User: An arginine projects from a helix of my target, a BLUF domain-containing protein from Ideonella, toward a 91-residue minibinder.

Target: MTWLALAYSSTATQPMSAVEIGQLLLKARMFNASVGVSGVLLHDSRQFLQYLEGPPDAVERVWQRVSASPRHQQLTVLMREPTETRLFADWQMGCLEAPASLLQRLANEQWRIAMAVAERRQPLSPALALLRQFAQGVQREALGKNSGSPLIL

Starting binder: DEDEKEELQEQADTFVQEVEEELFTRLDELEEAGDGSEESPEKIKEFKEFLLHELAQIDFYIEHIPASSAKSYLASLKFMILFLLRQFAKN

Predicted starting complex, target first:
Amino acid sequence: MTWLALAYSSTATQPMSAVEIGQLLLKARMFNASVGVSGVLLHDSRQFLQYLEGPPDAVERVWQRVSASPRHQQLTVLMREPTETRLFADWQMGCLEAPASLLQRLANEQWRIAMAVAERRQPLSPALALLRQFAQGVQREALGKNSGSPLIL
Amino acid sequence: DEDEKEELQEQADTFVQEVEEELFTRLDELEEAGDGSEESPEKIKEFKEFLLHELAQIDFYIEHIPASSAKSYLASLKFMILFLLRQFAKN
Repeated sequence: MTWLALAYSSTATQPMSAVEIGQLLLKARMFNASVGVSGVLLHDSRQFLQYLEGPPDAVERVWQRVSASPRHQQLTVLMREPTETRLFADWQMGCLEAPASLLQRLANEQWRIAMAVAERRQPLSPALALLRQFAQGVQREALGKNSGSPLIL
Repeated sequence: DEDEKEELQEQADTFVQEVEEELFTRLDELEEAGDGSEESPEKIKEFKEFLLHELAQIDFYIEHIPASSAKSYLASLKFMILFLLRQFAKN
């Protein structure tokens, strides 16, 4: 089965309030889940970076909504490739706050997945490896014993 | 044992849908009440109490549900709630 993988970065046209960011993240989470798109959305209230994977028509529907939104600008496609595997299927759609330095680093990394030779595993691109490592680290913290002192977080 | 795990998983799925719907509604109400700078202290307090209550429920489900993929979906909702709590602690 062939999926479409798409990654993009963007910048909010105006600084977004906590309410606006919450609305954005919640709508993205619910819509993407409803059409079978999984992935990760990273944000720092001004910058966004999203990796999407799923059925090609569903990923295109998500992309059309994203690209039509007036809330962001400097929309840059980092990757748009067919893929044989889903990296974040178990996540469905993760929405994670991330440092601006990580977002900038990912936007400047190599996203394309190199074709594997018949005798090797298909390697992750540097960007996907970094993204996966960050997402797994955050998930591990959230699943730990002390899940949240709201005053400290 | 297997029936209990399936029942708990269904309860968790329903819980996620209800939290998402309620969160959507409350965020809309906060936006309508103001531009975010002059929100009623009582509305903000009620929202924070809601978030804290749901966070405790999320942690319960993460600990007890069987499927790792369902835990990931709950964890991502937890991240959103923690983000919101941090933002409103500054207000």

How do they meet?

Reply: That arginine, the target's R29, forms a salt bridge with binder E20 and hydrogen bonds with binder Y73 and S76. The binder's first helix lies along the target's V19 to M30, while its third reaches neighbouring strands and another helix. All structures and outcomes here are computed, not measured.

User: Rank the binder mutant S76L with L84W against the start.

Reply: The start is predicted to bind far more strongly. On the third helix, L76 gives up serine's hydrogen bond to target R29 and rests against target W91, while W84 presses on target G22 and L26. The lost bond or the added bulk could be responsible.

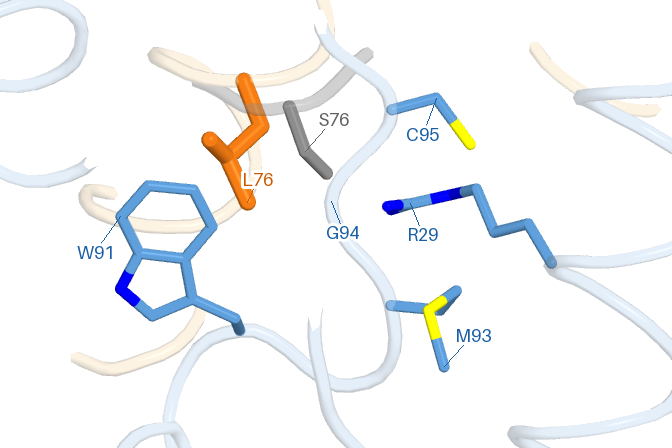
S76L near target R29 and W91, with the old side chain gray, the new one orange and target residues blue. The close-ups each come from a single predicted structure, whose polar contacts are dashed; the text counts only contacts that most of the models share.

User: Might F24L with S72E bind more poorly?

Reply: No, binding should be similar, so the start stays. Leucine keeps phenylalanine's packing on target L26 and K27, suggesting the ring is dispensable. E72 loses a hydrogen bond to target Q139 and approaches the like-charged target D90, with no evident net cost.

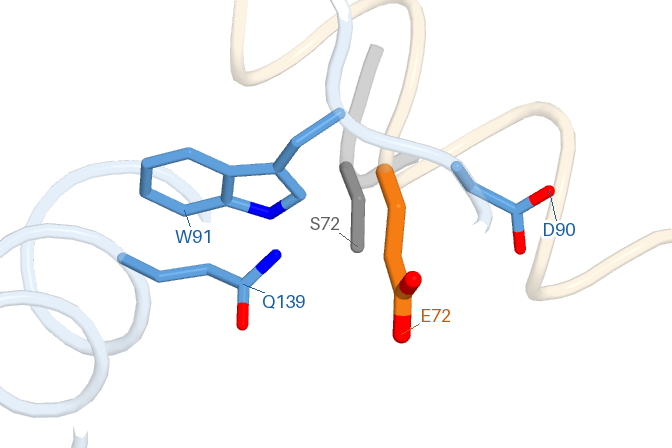
S72E beside target D90, W91 and Q139.

User: How does M80F with R86I fare?

Reply: Far worse in the prediction. Binder M80 lies against target L25 and L26, and binder R86 pairs with target E97. A rigid ring may crowd the former spot, and isoleucine cannot form a salt bridge, but the mutant's placement is too uncertain to say.

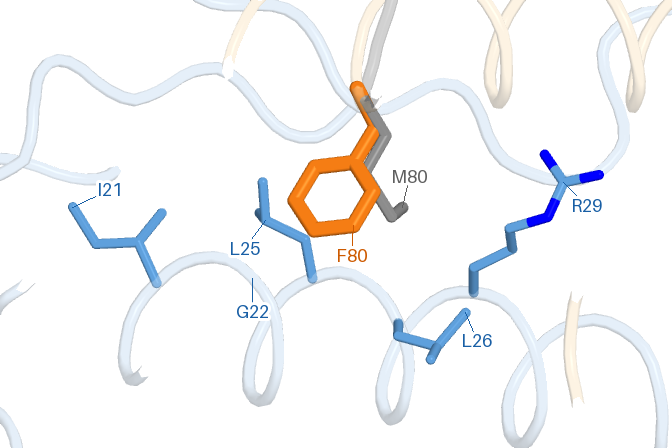
M80F near target L25 and L26, with the mutant laid onto the earlier pose.

User: Does E20L with R86P lose or gain affinity?

Reply: It is predicted to lose a great deal. The salt bridges to target R29 and E97 go, and the binder docks differently, with L20 against target A135, V138 and Q139. P86 makes no lasting contact and may also distort the third helix.

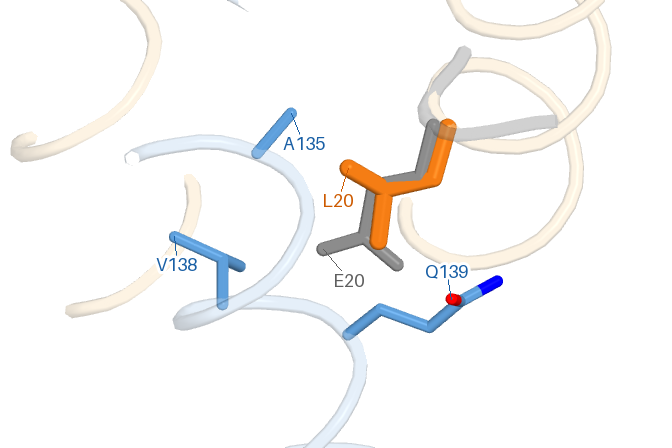
E20L near target A135, V138 and Q139, with the old binder laid onto the new pose.

User: Which binds more strongly, Y73N with L82E or the start?

Reply: They look equivalent in the model, so the start stays. N73 keeps the backbone hydrogen bond to target R29 and replaces ring packing there with another hydrogen bond, perhaps an even trade. Binder position 82 hardly reaches the target either way.

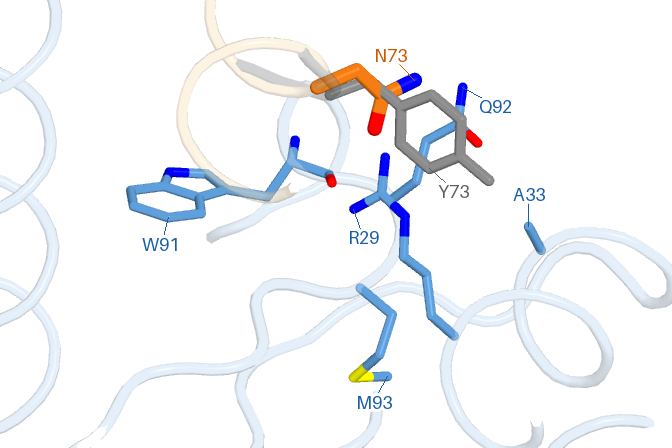
Y73N beside target R29 and Q92.

User: Would you expect poorer binding from E31Q with F79Q?

Reply: No, it should bind better, and it becomes the best design so far. On the first helix, Q31 exchanges a hydrogen bond to target Q23 for packing on target V19. On the third, Q79 keeps target L96 and V138 but lets go of Q139 and A142. Glutamine may suit this partly polar patch, but the contacts don't explain the gain, and neither mutation is tested alone.

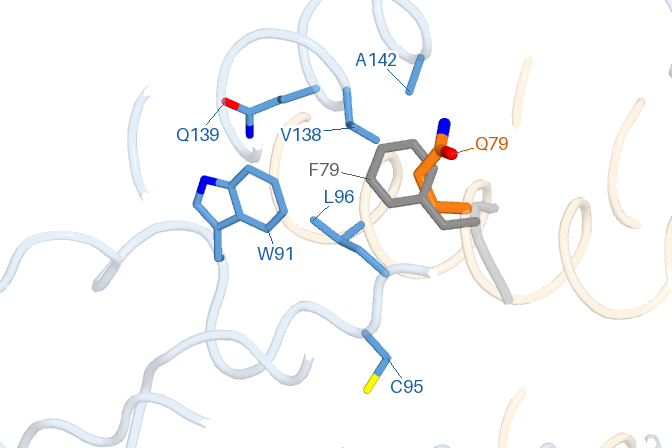
F79Q among target L96, V138, Q139 and A142.

User: With those carried forward, how does F24I with F83Y fare?

Reply: About equally, by prediction, so neither is kept. I24 holds target L26 and K27 and adds M30. Y83 retains target I21, H43 and E97 but loses L25. Both positions seem to accept related side chains.

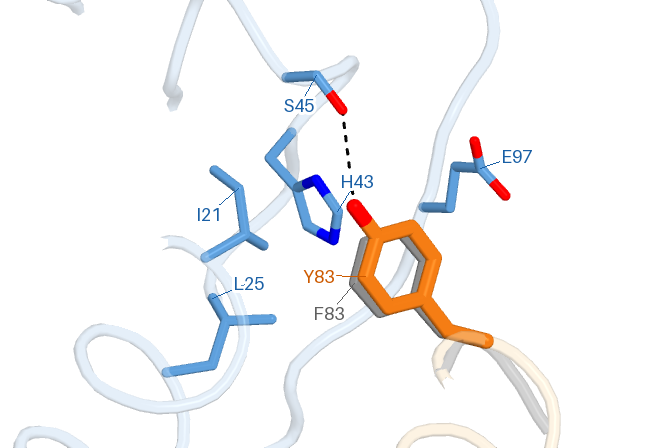
F83Y near target I21, L25, H43 and E97.

User: Does L27S with F88V gain or lose affinity?

Reply: A large loss is predicted. Binder L27 covers target V19, G22 and Q23, whereas serine reaches only Q23. V88 loses phenylalanine's hold on target A18 and V19. Together they probably leave this nonpolar stretch of helix poorly covered.

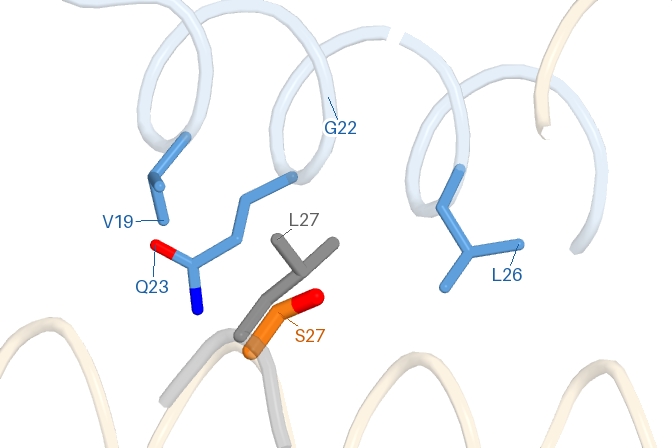
S27 replacing binder L27 near target V19, G22 and Q23.

User: Rank E20D with L77F against the best design so far.

Reply: The mutant is predicted to bind more weakly. The shorter D20 keeps the salt bridge to target R29 but stops packing on target L26, R29 and M30. F77 leans on R29, whose hydrogen bonds to binder Y73 and S76 disappear. Keeping the charge pair is apparently not enough.

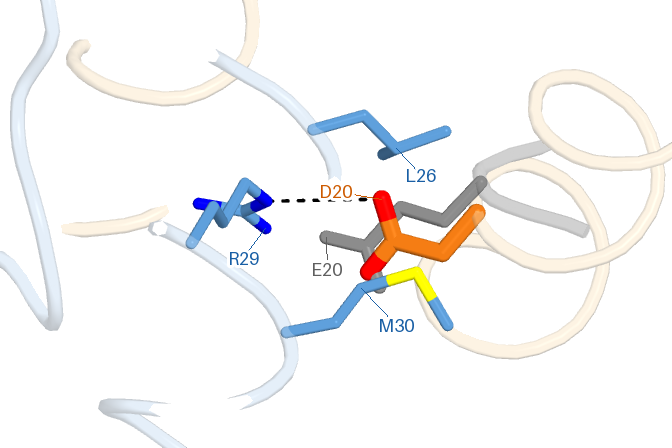
E20D beside target L26, R29 and M30.

User: Might L55F with F83I bind more poorly?

Reply: No, similar binding is expected, and neither is kept. On the second helix, F55 loses leucine's contact with target P150. I83 gives up target I21 and H43, keeps L25 and E97, and picks up L96, so a branched hydrophobic side chain seems a workable substitute.

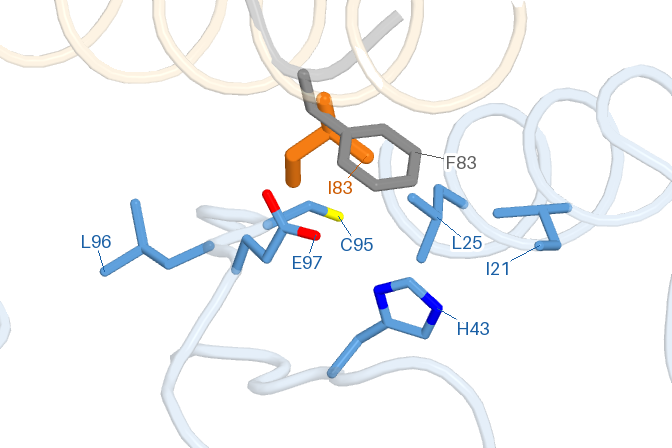
F83I among target I21, L25, H43, L96 and E97.

User: How does D28N with S69G fare?

Reply: About equally in the model, leaving the best design so far unchanged. N28 still hydrogen bonds to target Q23, suggesting the charge is unnecessary. G69 only grazes target D90, which gains a hydrogen bond from binder S72.

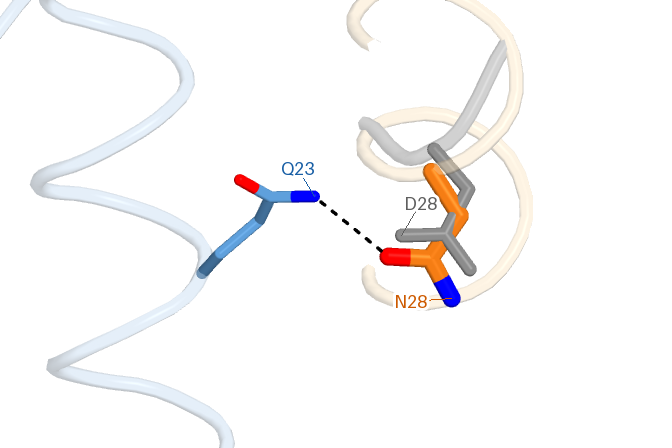
D28N beside target Q23.

User: Is affinity lost or gained with L30N and L82V?

Reply: Lost, according to the prediction. Polar N30 largely withdraws from target V19, and binder D28 loses its hydrogen bond to target Q23. Position 82 has no stable contact before or after, so L30N is the likelier cause, though it isn't isolated.

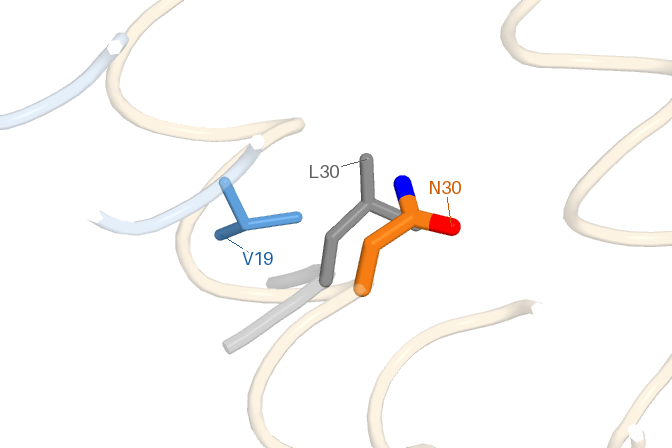
L30N beside target V19.

User: Which is stronger, S72G with Q87A or the best design so far?

Reply: They are predicted to be level, so nothing changes. G72 loses the hydrogen bond to target Q139, and A87 scarcely reaches target A18. Meanwhile, binder Y73 gains a backbone-to-backbone hydrogen bond with target D90, which may compensate.

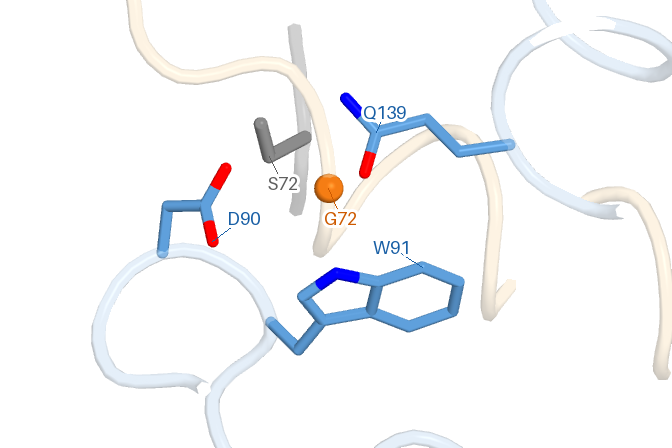
S72G near target D90, W91 and Q139.

User: Could pairing S69G with S72G weaken binding?

Reply: It should stay similar, and the pair isn't adopted. Both positions give up their packing on target D90, and the bond to target Q139 goes, but the backbone bond from binder Y73 to D90 appears again. Neither serine seems essential.

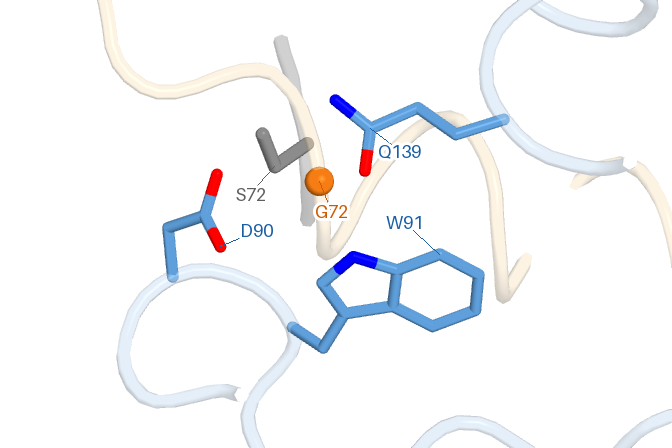
S72G in this mutant, with target D90, W91 and Q139.

User: And how does S69G with M80I fare?

Reply: Better, by prediction, making it the best design so far. I80 keeps target L25 and C95 while releasing L26 and R29, and binder Y73 gains packing on target A33. G69 just brushes target D90. Since the earlier S69G mutants come out level, M80I is the likelier contributor, though it isn't tested alone. Compact isoleucine may fit more neatly between the target's helix and strand.

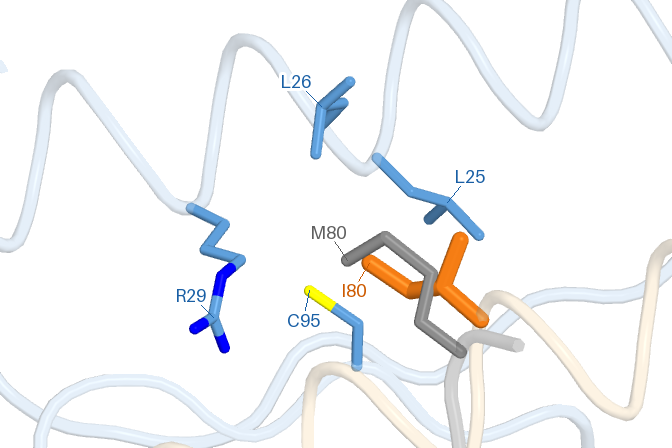
M80I among target L25, L26, R29 and C95.

User: Building on that, does S68E with Q87A lose or gain affinity?

Reply: Neither is predicted, so the mutations are dropped. E68 loses serine's faint contact with target D90, and A87 again retreats from target A18. Both positions appear peripheral.

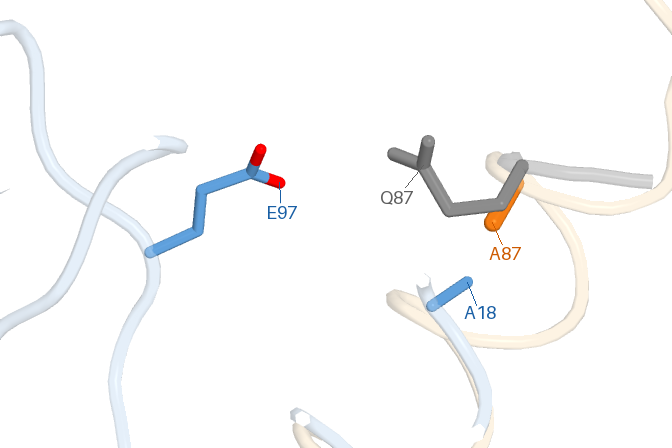
Q87A with target A18 and E97.

User: Which design is best overall, and what does this target want?

Reply: The best carries E31Q, F79Q, S69G and M80I. It is predicted to bind better than the start, with a confidently modelled interface.

Final binder: DEDEKEELQEQADTFVQEVEEELFTRLDELQEAGDGSEESPEKIKEFKEFLLHELAQIDFYIEHIPASGAKSYLASLKQIILFLLRQFAKN

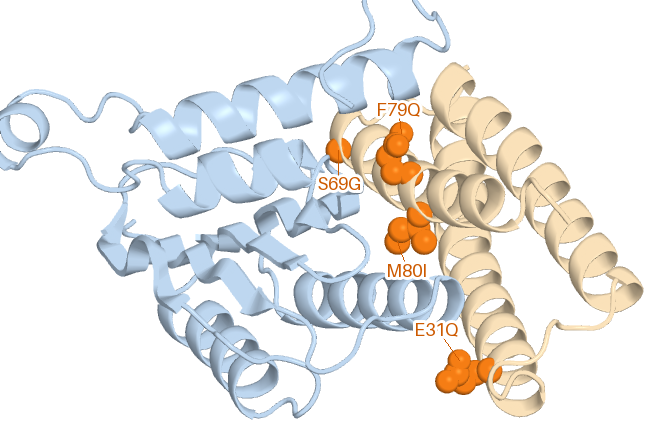
The final complex, with the target pale blue, the binder pale orange and the changed side chains as orange spheres.

Because mutations come in pairs, preferences at single positions are inferences. Around target R29, the predictions favor a full-length glutamate at binder position 20, a small hydrogen-bonding serine at 76 and the backbone bond from 73. They also favor keeping binder R86 opposite target E97.

Along the target's A18 to L26, they favor hydrophobic cover from binder L27, L30 and F88, with isoleucine at 80. Binder positions 24 and 83 accept aromatic or branched hydrophobic side chains, and 28 works with either aspartate or asparagine. Glutamines at 31 and 79 are favored together, while 68, 69, 72 and 87 look forgiving.

The changes to avoid are those found in mutants predicted to bind worse: added bulk at binder positions 76, 77, 80 or 84, a shortened or uncharged 20, loss of the arginine at 86, and smaller or polar replacements at 27, 30 or 88.